# Design review: a minibinder for a bacterial cytokinin phosphoribohydrolase

The target was a bacterial cytokinin riboside 5'-monophosphate phosphoribohydrolase.

Target sequence: MQRTYRRLIGVMGGSQCSEAQYQMARRVGQLIAERGAVLLCGGMTGVMSAAAQGAKEAGGLTIGIMPGANAHESPPNPYIDIALFTGLREGRNYVNACACDGLIAIGGGYGTLSEIALALRLGKPLVLLDSWQLQIEGQTPDIPTAQTAEEAIEKLWAMLP

Its binding site combined a largely hydrophobic surface of helices and strands with loops bearing several charged residues. The starting binder had 82 residues in four helices and met the site mainly through helices 3 and 4.

Starting binder: MKYSVDEVIEFLREEFPDIDDDEDEEAIEVVAKILAKVLNNEELSEEELSSLFKVLKSKEDDMTEFTLKPILNSAIENLEKK

Co-folded model of the target and the binder:
Amino acid sequence: MQRTYRRLIGVMGGSQCSEAQYQMARRVGQLIAERGAVLLCGGMTGVMSAAAQGAKEAGGLTIGIMPGANAHESPPNPYIDIALFTGLREGRNYVNACACDGLIAIGGGYGTLSEIALALRLGKPLVLLDSWQLQIEGQTPDIPTAQTAEEAIEKLWAMLP
Amino acid sequence: MKYSVDEVIEFLREEFPDIDDDEDEEAIEVVAKILAKVLNNEELSEEELSSLFKVLKSKEDDMTEFTLKPILNSAIENLEKK
């Protein structure tokens, strides 16, 4: 049952973010759409909304992997074209990571850290953009980082299957 | 072309041969019903999606991705046909 799929690229980040992070996420979303890929996110506010906005501004499609079981429980931000209501609350982060061909994490707190961990656990291509700096047993893991949206996208695309 | 649920069950077992206990049997049936509808361009209800997420357990990461991709691709295709 193999069908041709468009690439699904996830953007992970906090429901609250700085203006600088907002604009960075918005630019990432724009670049994803310009590459012909579909943006996935958790569908809520902050980085998620910014990335979805950027993708829509570039004419792309957006998918929200929503925490609630319906739009009443978790209304998608205005930039989501397709909402998948999981009812899994924070467990939806696993669904998001499983669905994506690659992910970019932008800023964020512990929710973003858990999504980073899921992406790594699942072996998904991942780039950290203005996000966590991790240490594992005193060593920095080999996770790509980026300083700009353009760099993040270039690094991510080089790792996509 | 139309896919039966039984055909999808057989395909799932071929793709995921480690699925062999009673809990996996129920999950395979729910997943197969969902995938058959998606492959036949039929709509999924909120109730069907809820059933899917109840049975999608993390013990088969590859099966979860395998199931999600057609669902999401079908949603993309349907939106673009508007």

All structures and binding outcomes here were computed, and none was measured experimentally. Every swap was made in the binder.

## 1. Phenylalanine 53 to leucine

For predicted binding, this swap was highly detrimental. Phe53, on helix 3, had rested against the target's Leu84, Thr86, Leu88 and Val95, whereas the leucine variant could not be placed reliably. A shorter, branched side chain probably filled that patch poorly. The starting design remained the current lead.

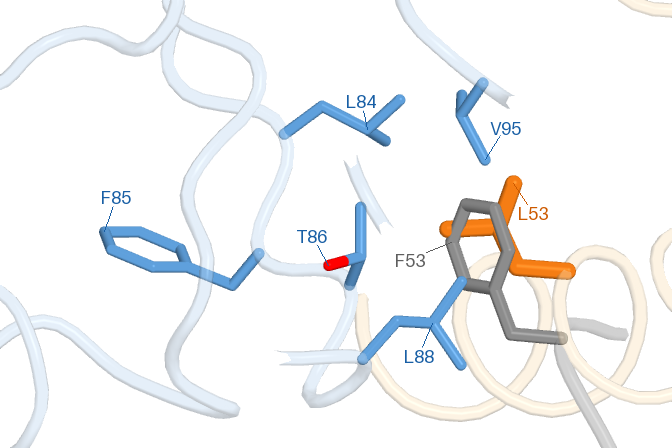
Phenylalanine 53 to leucine near target Leu84, Thr86, Leu88 and Val95, with the old side chain gray, the new one orange and target residues blue. Each close-up shows one of several predicted models, with close polar atoms joined by dashes; only those that persist from model to model count as bonds in the text.

## 2. Leucine 35 to phenylalanine, leucine 49 to asparagine, glutamate 65 to proline

With these swaps, modelled binding worsened sharply, and no dependable complex emerged. Leu35 had lacked a steady target contact, Leu49 had touched target Leu84, and Glu65 had formed a salt bridge with target Lys124. Proline may have distorted helix 4, but its effect was not isolated.

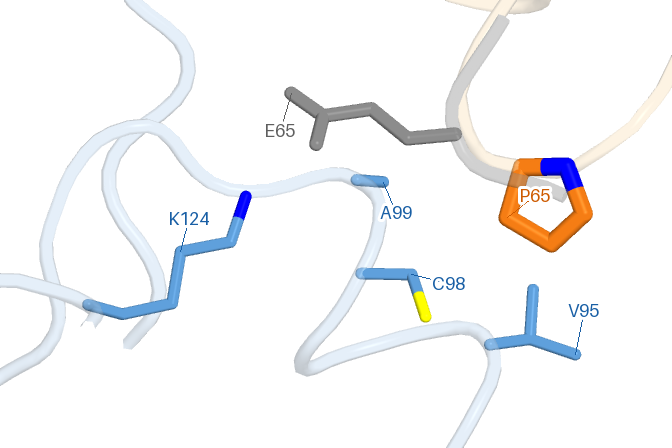
Glutamate 65 to proline, beside target Cys98, Ala99 and Lys124.

## 3. Serine 50 to valine, threonine 64 to valine

The model indicated that this pair strengthened the interface. On helix 3, Val50 reached target Ala69, where serine had made no steady contact. On helix 4, Val64 kept threonine's packing against target Tyr94 and Cys98. Elsewhere, binder Glu46 gained target Phe85, binder Leu68 gained target Cys98, and binder Glu65 no longer sat near the like-charged target Asp101.

Replacing hydroxyl-bearing side chains with nonpolar ones plausibly suited these surfaces, though neither swap was tested alone. Both were carried forward.

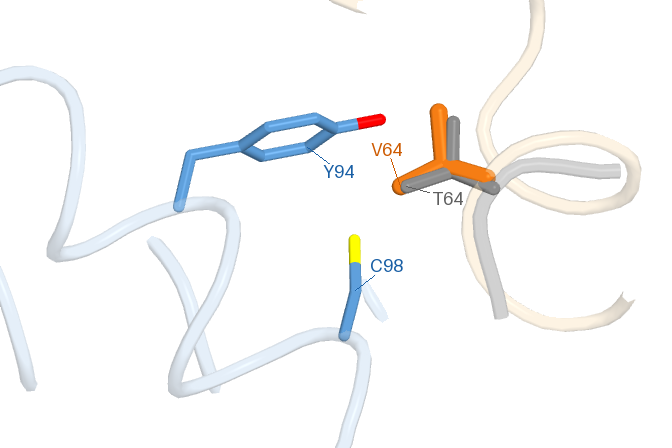
Threonine 64 to valine, beside target Tyr94 and Cys98.

## 4. Asparagine 73 to proline

By the model's reckoning, this variant was a far weaker binder than the current lead. Asn73 had hydrogen-bonded to the backbone of target Thr4 and leaned on target Tyr5. With proline, the binder had no convincing placement. Proline cannot donate hydrogen bonds and probably disrupted helix 4 as well.

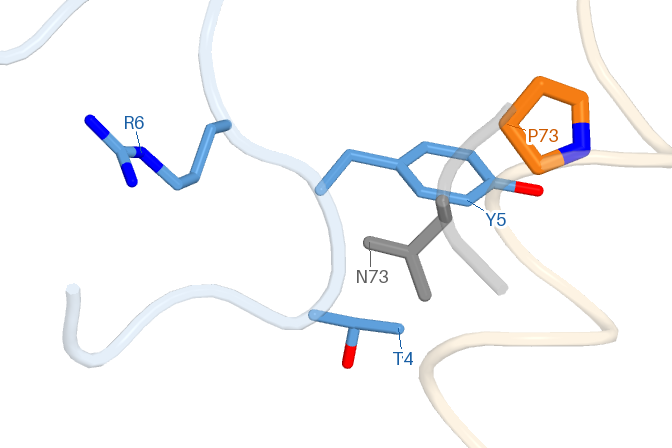
Asparagine 73 to proline, overlaid on the earlier design's pose, near target Thr4, Tyr5 and Arg6.

## 5. Leucine 79 to tyrosine

The prediction for this swap was favorable. Near the end of helix 4, Leu79 had contacted target Asp81 and Ile82. Tyrosine kept both, reached target Leu61 and hydrogen-bonded to Asp81, suggesting that its ring covered this edge of the site more fully. Other contacts shifted in both directions: binder Ile76 gained target Leu61, for example, while binder Phe53 lost target Leu84. The variant became the current lead.

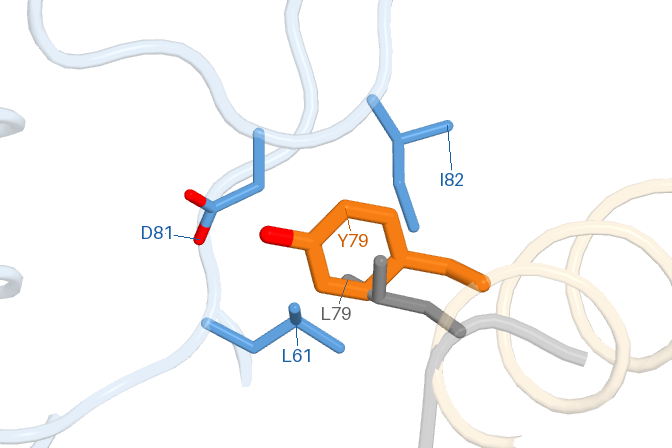
Leucine 79 to tyrosine, beside target Leu61, Asp81 and Ile82.

## 6. Leucine 49 to glycine, lysine 54 to asparagine

For computed binding, these swaps were very damaging. Leu49 had only grazed target Leu84 and Phe85, and glycine still grazed Phe85. Position 54 brushed target Leu88 before and after. Helix 4 lost some packing against target Cys98 and Ala99. The small local changes hardly explained the drop, but both new residues are poor helix formers and may have destabilized helix 3.

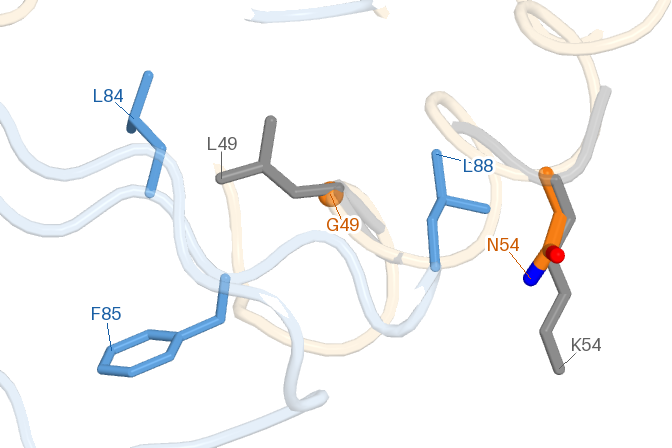
Leucine 49 to glycine and lysine 54 to asparagine, near target Leu84, Phe85 and Leu88.

## 7. Aspartate 61 to glutamate, leucine 72 to methionine, glutamate 80 to tryptophan

Predicted binding worsened with these helix 4 swaps. Glu61 still met target Leu122 and made a backbone hydrogen bond to target Tyr94, but lacked aspartate's packing on Tyr94 and salt bridge to target Arg121. Met72 kept target Leu8, Ile63 and Leu84 but lost Ala99. Trp80 exchanged a salt bridge with target Arg6 for glancing contacts. Any of these losses could have contributed.

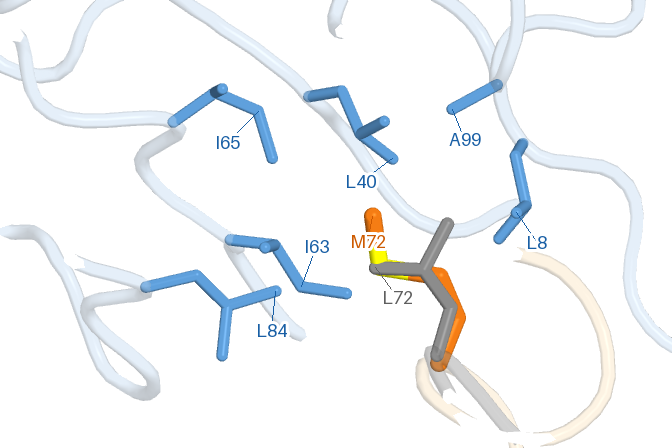
Leucine 72 to methionine, among target Leu8, Ile63, Leu84 and Ala99.

## 8. Lysine 57 to glutamate, lysine 59 to asparagine, glutamate 65 to arginine

According to the model, this combination weakened the interface. Glu57 sat more firmly against target Leu88 than lysine had, and loop position 59 still only skimmed target Tyr94. Arg65 left target Cys98 to pack against target Leu122 and hydrogen-bond to its backbone. It also put a positive charge beside target Lys124, glutamate's former salt-bridge partner, which was a plausible but unproven cause of the decline.

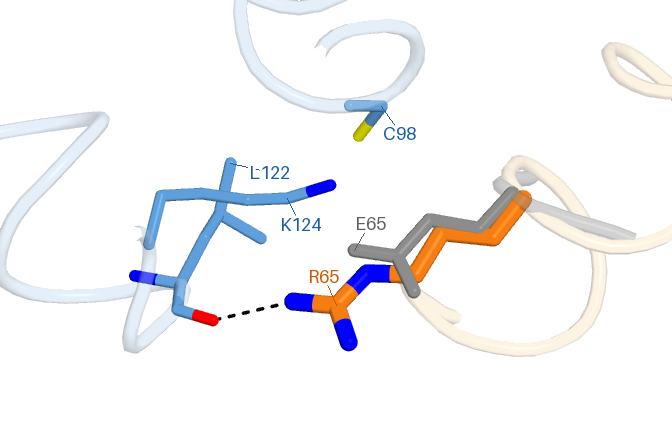
Glutamate 65 to arginine, near target Cys98, Leu122 and Lys124.

## 9. Glutamate 46 to methionine, phenylalanine 53 to leucine

This variant was predicted to bind far more weakly than the current lead. Glu46 had lain against target Phe85, and Phe53 against target Thr86, Leu88 and Val95. Afterward, no reliable binding arrangement was found. Leu53 had produced the same result alone, making it the likelier cause.

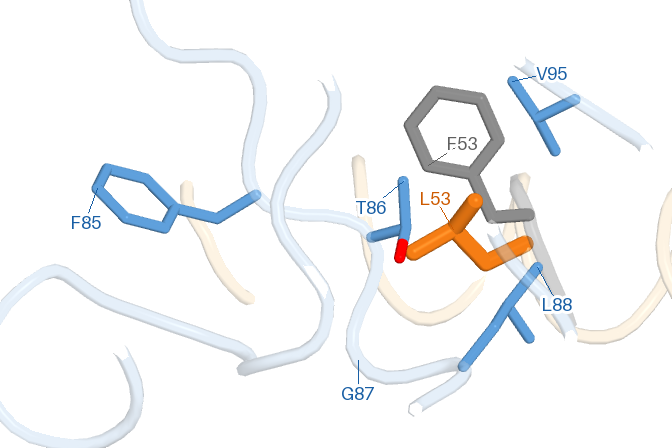
Phenylalanine 53 to leucine, overlaid on the earlier design's pose, near target Thr86, Leu88 and Val95.

## 10. Glutamate 77 to aspartate

This swap had no appreciable effect on predicted binding. In the current lead, Glu77 on helix 4 had no steady partner, whereas Asp77 formed a salt bridge with target Arg3. An ion pair so near the target's terminus may have been too exposed or mobile to add much. The swap was not kept.

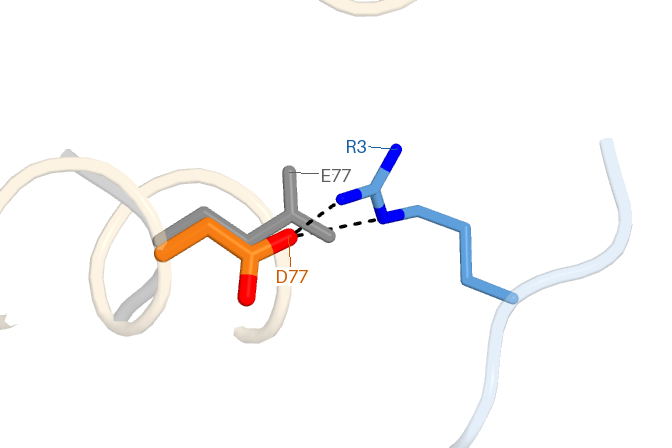
Glutamate 77 to aspartate, beside target Arg3.

## 11. Leucine 72 to isoleucine, tyrosine 79 to histidine

For modelled binding, this pair was about neutral. Leu72 had touched target Leu8, Ile63, Leu84 and Ala99, of which isoleucine retained only Leu8. His79 preserved tyrosine's packing without the hydrogen bond to target Asp81. The lost contacts seemed dispensable, and the current lead stood.

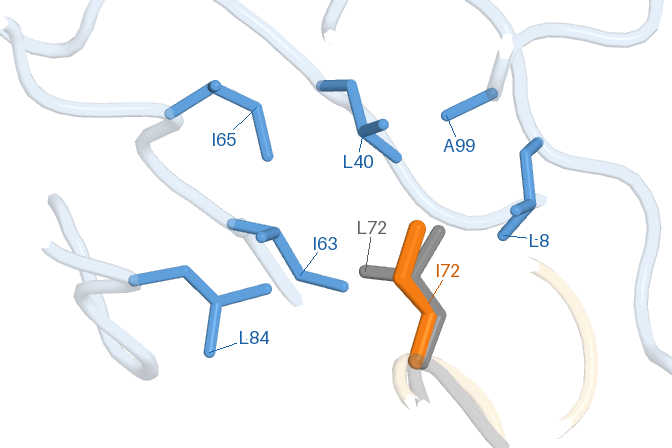
Leucine 72 to isoleucine, among target Leu8, Ile63, Leu84 and Ala99.

## 12. Glutamate 46 to valine, lysine 69 to isoleucine

Expected binding fell steeply with these swaps, and the binder's placement became uncertain. Glu46 had contacted target Phe85, while Lys69 had rested on target Tyr5 and paired with target Asp101. Losing that salt bridge, or putting beta-branched residues into two helices, could have been responsible.

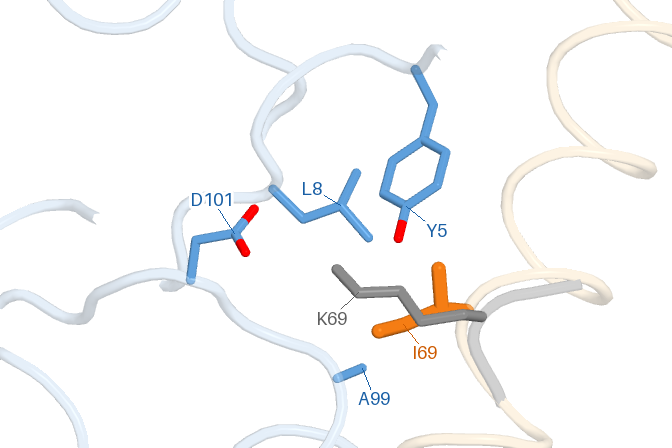
Lysine 69 to isoleucine, near target Tyr5, Ala99 and Asp101.

## 13. Phenylalanine 53 to methionine, lysine 57 to arginine

The model suggested that these swaps left the interface about as strong. Met53 kept the ring's contacts with target Thr86, Leu88 and Val95, and Arg57, like lysine, merely brushed Leu88. Some packing on target Phe85 and Cys98 was lost elsewhere. Long, flexible methionine may have fitted where leucine could not. Neither swap was retained.

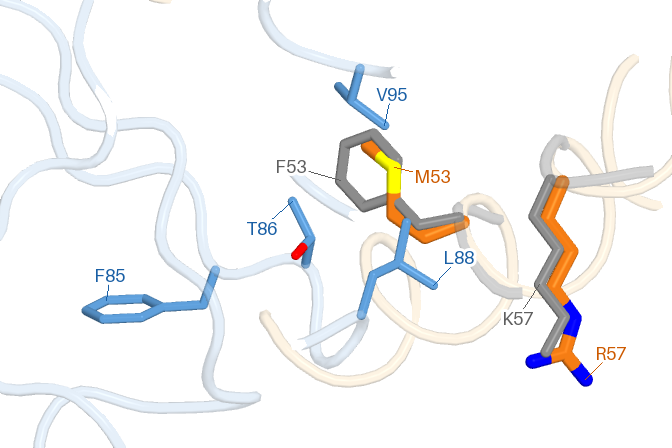
Phenylalanine 53 to methionine and lysine 57 to arginine, near target Thr86, Leu88 and Val95.

## 14. Arginine 13 to glutamine

As modelled, this variant bound about as well as the current lead. Neither side chain at this helix 1 position engaged the target steadily. Binder Lys57 settled against target Leu88 without evident benefit, and the swap was set aside.

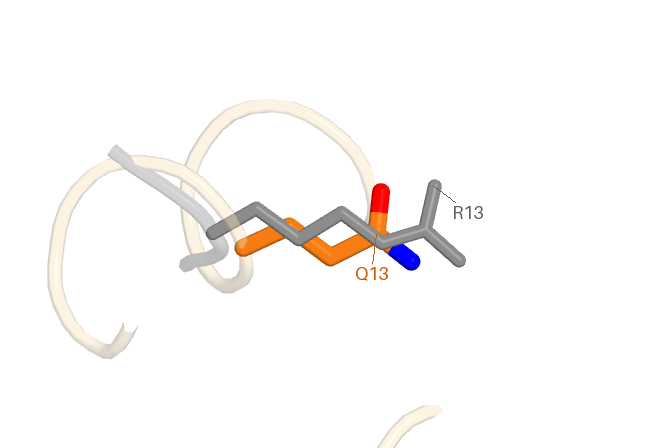
Arginine 13 to glutamine, with no target residue near enough to draw.

## 15. Glutamate 60 to lysine, tyrosine 79 to phenylalanine

The computed effect of this pair was negligible. Loop position 60 grazed target Tyr94 with either charge. Phe79 kept its packing on target Leu61, Asp81 and Ile82 without the hydrogen bond, again suggesting that the ring mattered more than the hydroxyl. The current lead was unchanged.

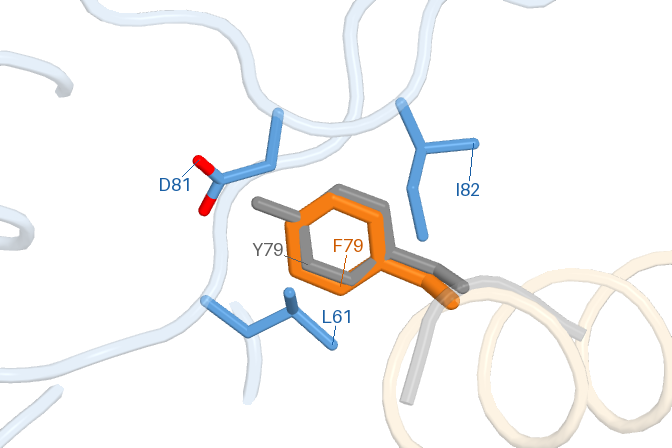
Tyrosine 79 to phenylalanine, beside target Leu61, Asp81 and Ile82.

## 16. Phenylalanine 53 to tyrosine

For predicted binding, the added hydroxyl was severely detrimental. Tyr53 held on to target Leu88 but lost Thr86 and Val95. Among other shifts, binder Glu46 left target Phe85 and binder Glu65 approached the like-charged target Asp101. The patch apparently could not accommodate a polar tip on the ring.

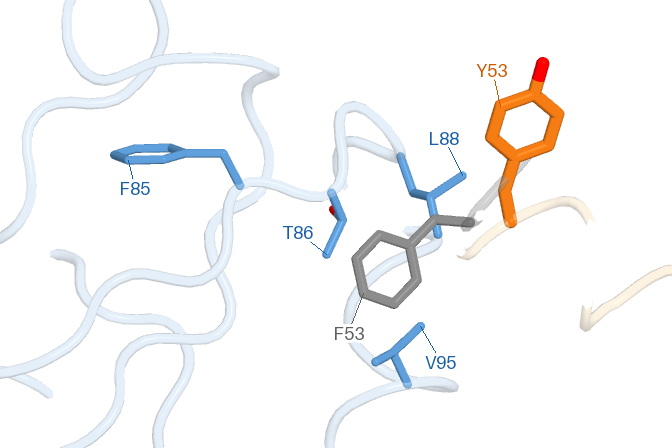
Phenylalanine 53 to tyrosine, near target Thr86, Leu88 and Val95.

## 17. Glutamate 29 to glutamine, aspartate 61 to glutamine, leucine 72 to isoleucine

With these swaps, predicted binding improved. Position 29, on helix 2, made no steady target contact either way. Gln61 gave up aspartate's salt bridge with target Arg121 and packing on target Tyr94. It made a backbone hydrogen bond to Tyr94, stayed against target Leu122 and added a hydrogen bond to that residue's backbone. Ile72 again touched only target Leu8.

Elsewhere, binder Lys57 packed against target Leu88, binder Lys59 gained a backbone hydrogen bond to target Tyr94, and binder Leu68 lost target Cys98. The amide of Gln61, which can donate a hydrogen bond, was a plausible contributor, though no variant isolated it. All three swaps were kept.

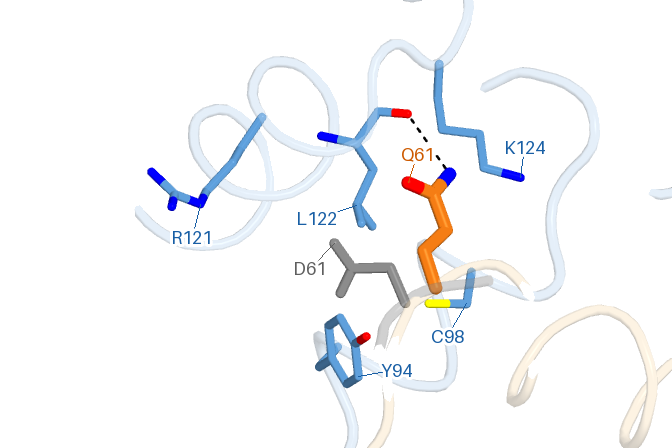
Aspartate 61 to glutamine, near target Tyr94, Arg121 and Leu122.

## The final design and what the predictions favored

Variant 17 was the best overall and was predicted to bind far better than the starting design. It carried Gln29, Val50, Gln61, Val64, Ile72 and Tyr79.

Final binder: MKYSVDEVIEFLREEFPDIDDDEDEEAIQVVAKILAKVLNNEELSEEELVSLFKVLKSKEQDMVEFTLKPIINSAIENYEKK

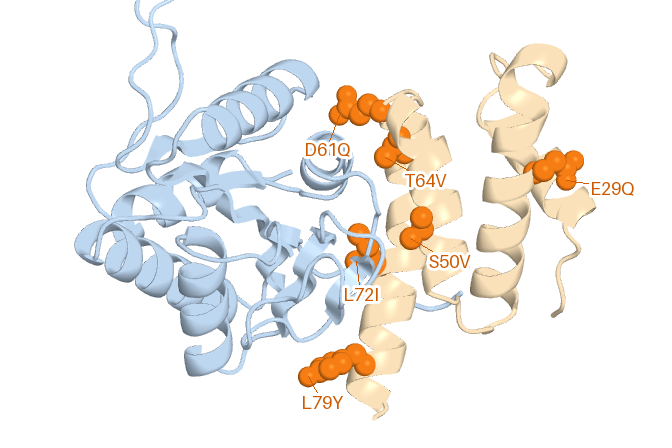
The final complex, with the target pale blue, the binder pale orange and side chains that differ from the start as orange spheres.

The predictions favored a nonpolar face across binder helices 3 and 4. Position 53 needed phenylalanine, or possibly methionine, against target Thr86, Leu88 and Val95. Binder Val50, Val64, Leu68, Ile76 and either leucine or isoleucine at 72 extended that face, and position 79 did best with an aromatic ring. Around it, the best design placed Gln61 by the backbone of target Leu122 and paired binder Glu65, Lys69 and Glu80 with target Lys124, Asp101 and Arg6, respectively.

The clearest things to avoid in the binder were leucine or tyrosine at 53 and proline within helix 4. On the less certain evidence of combined swaps, the predictions also disfavored poor helix formers in helix 3 and giving up the salt bridges at positions 65, 69 and 80.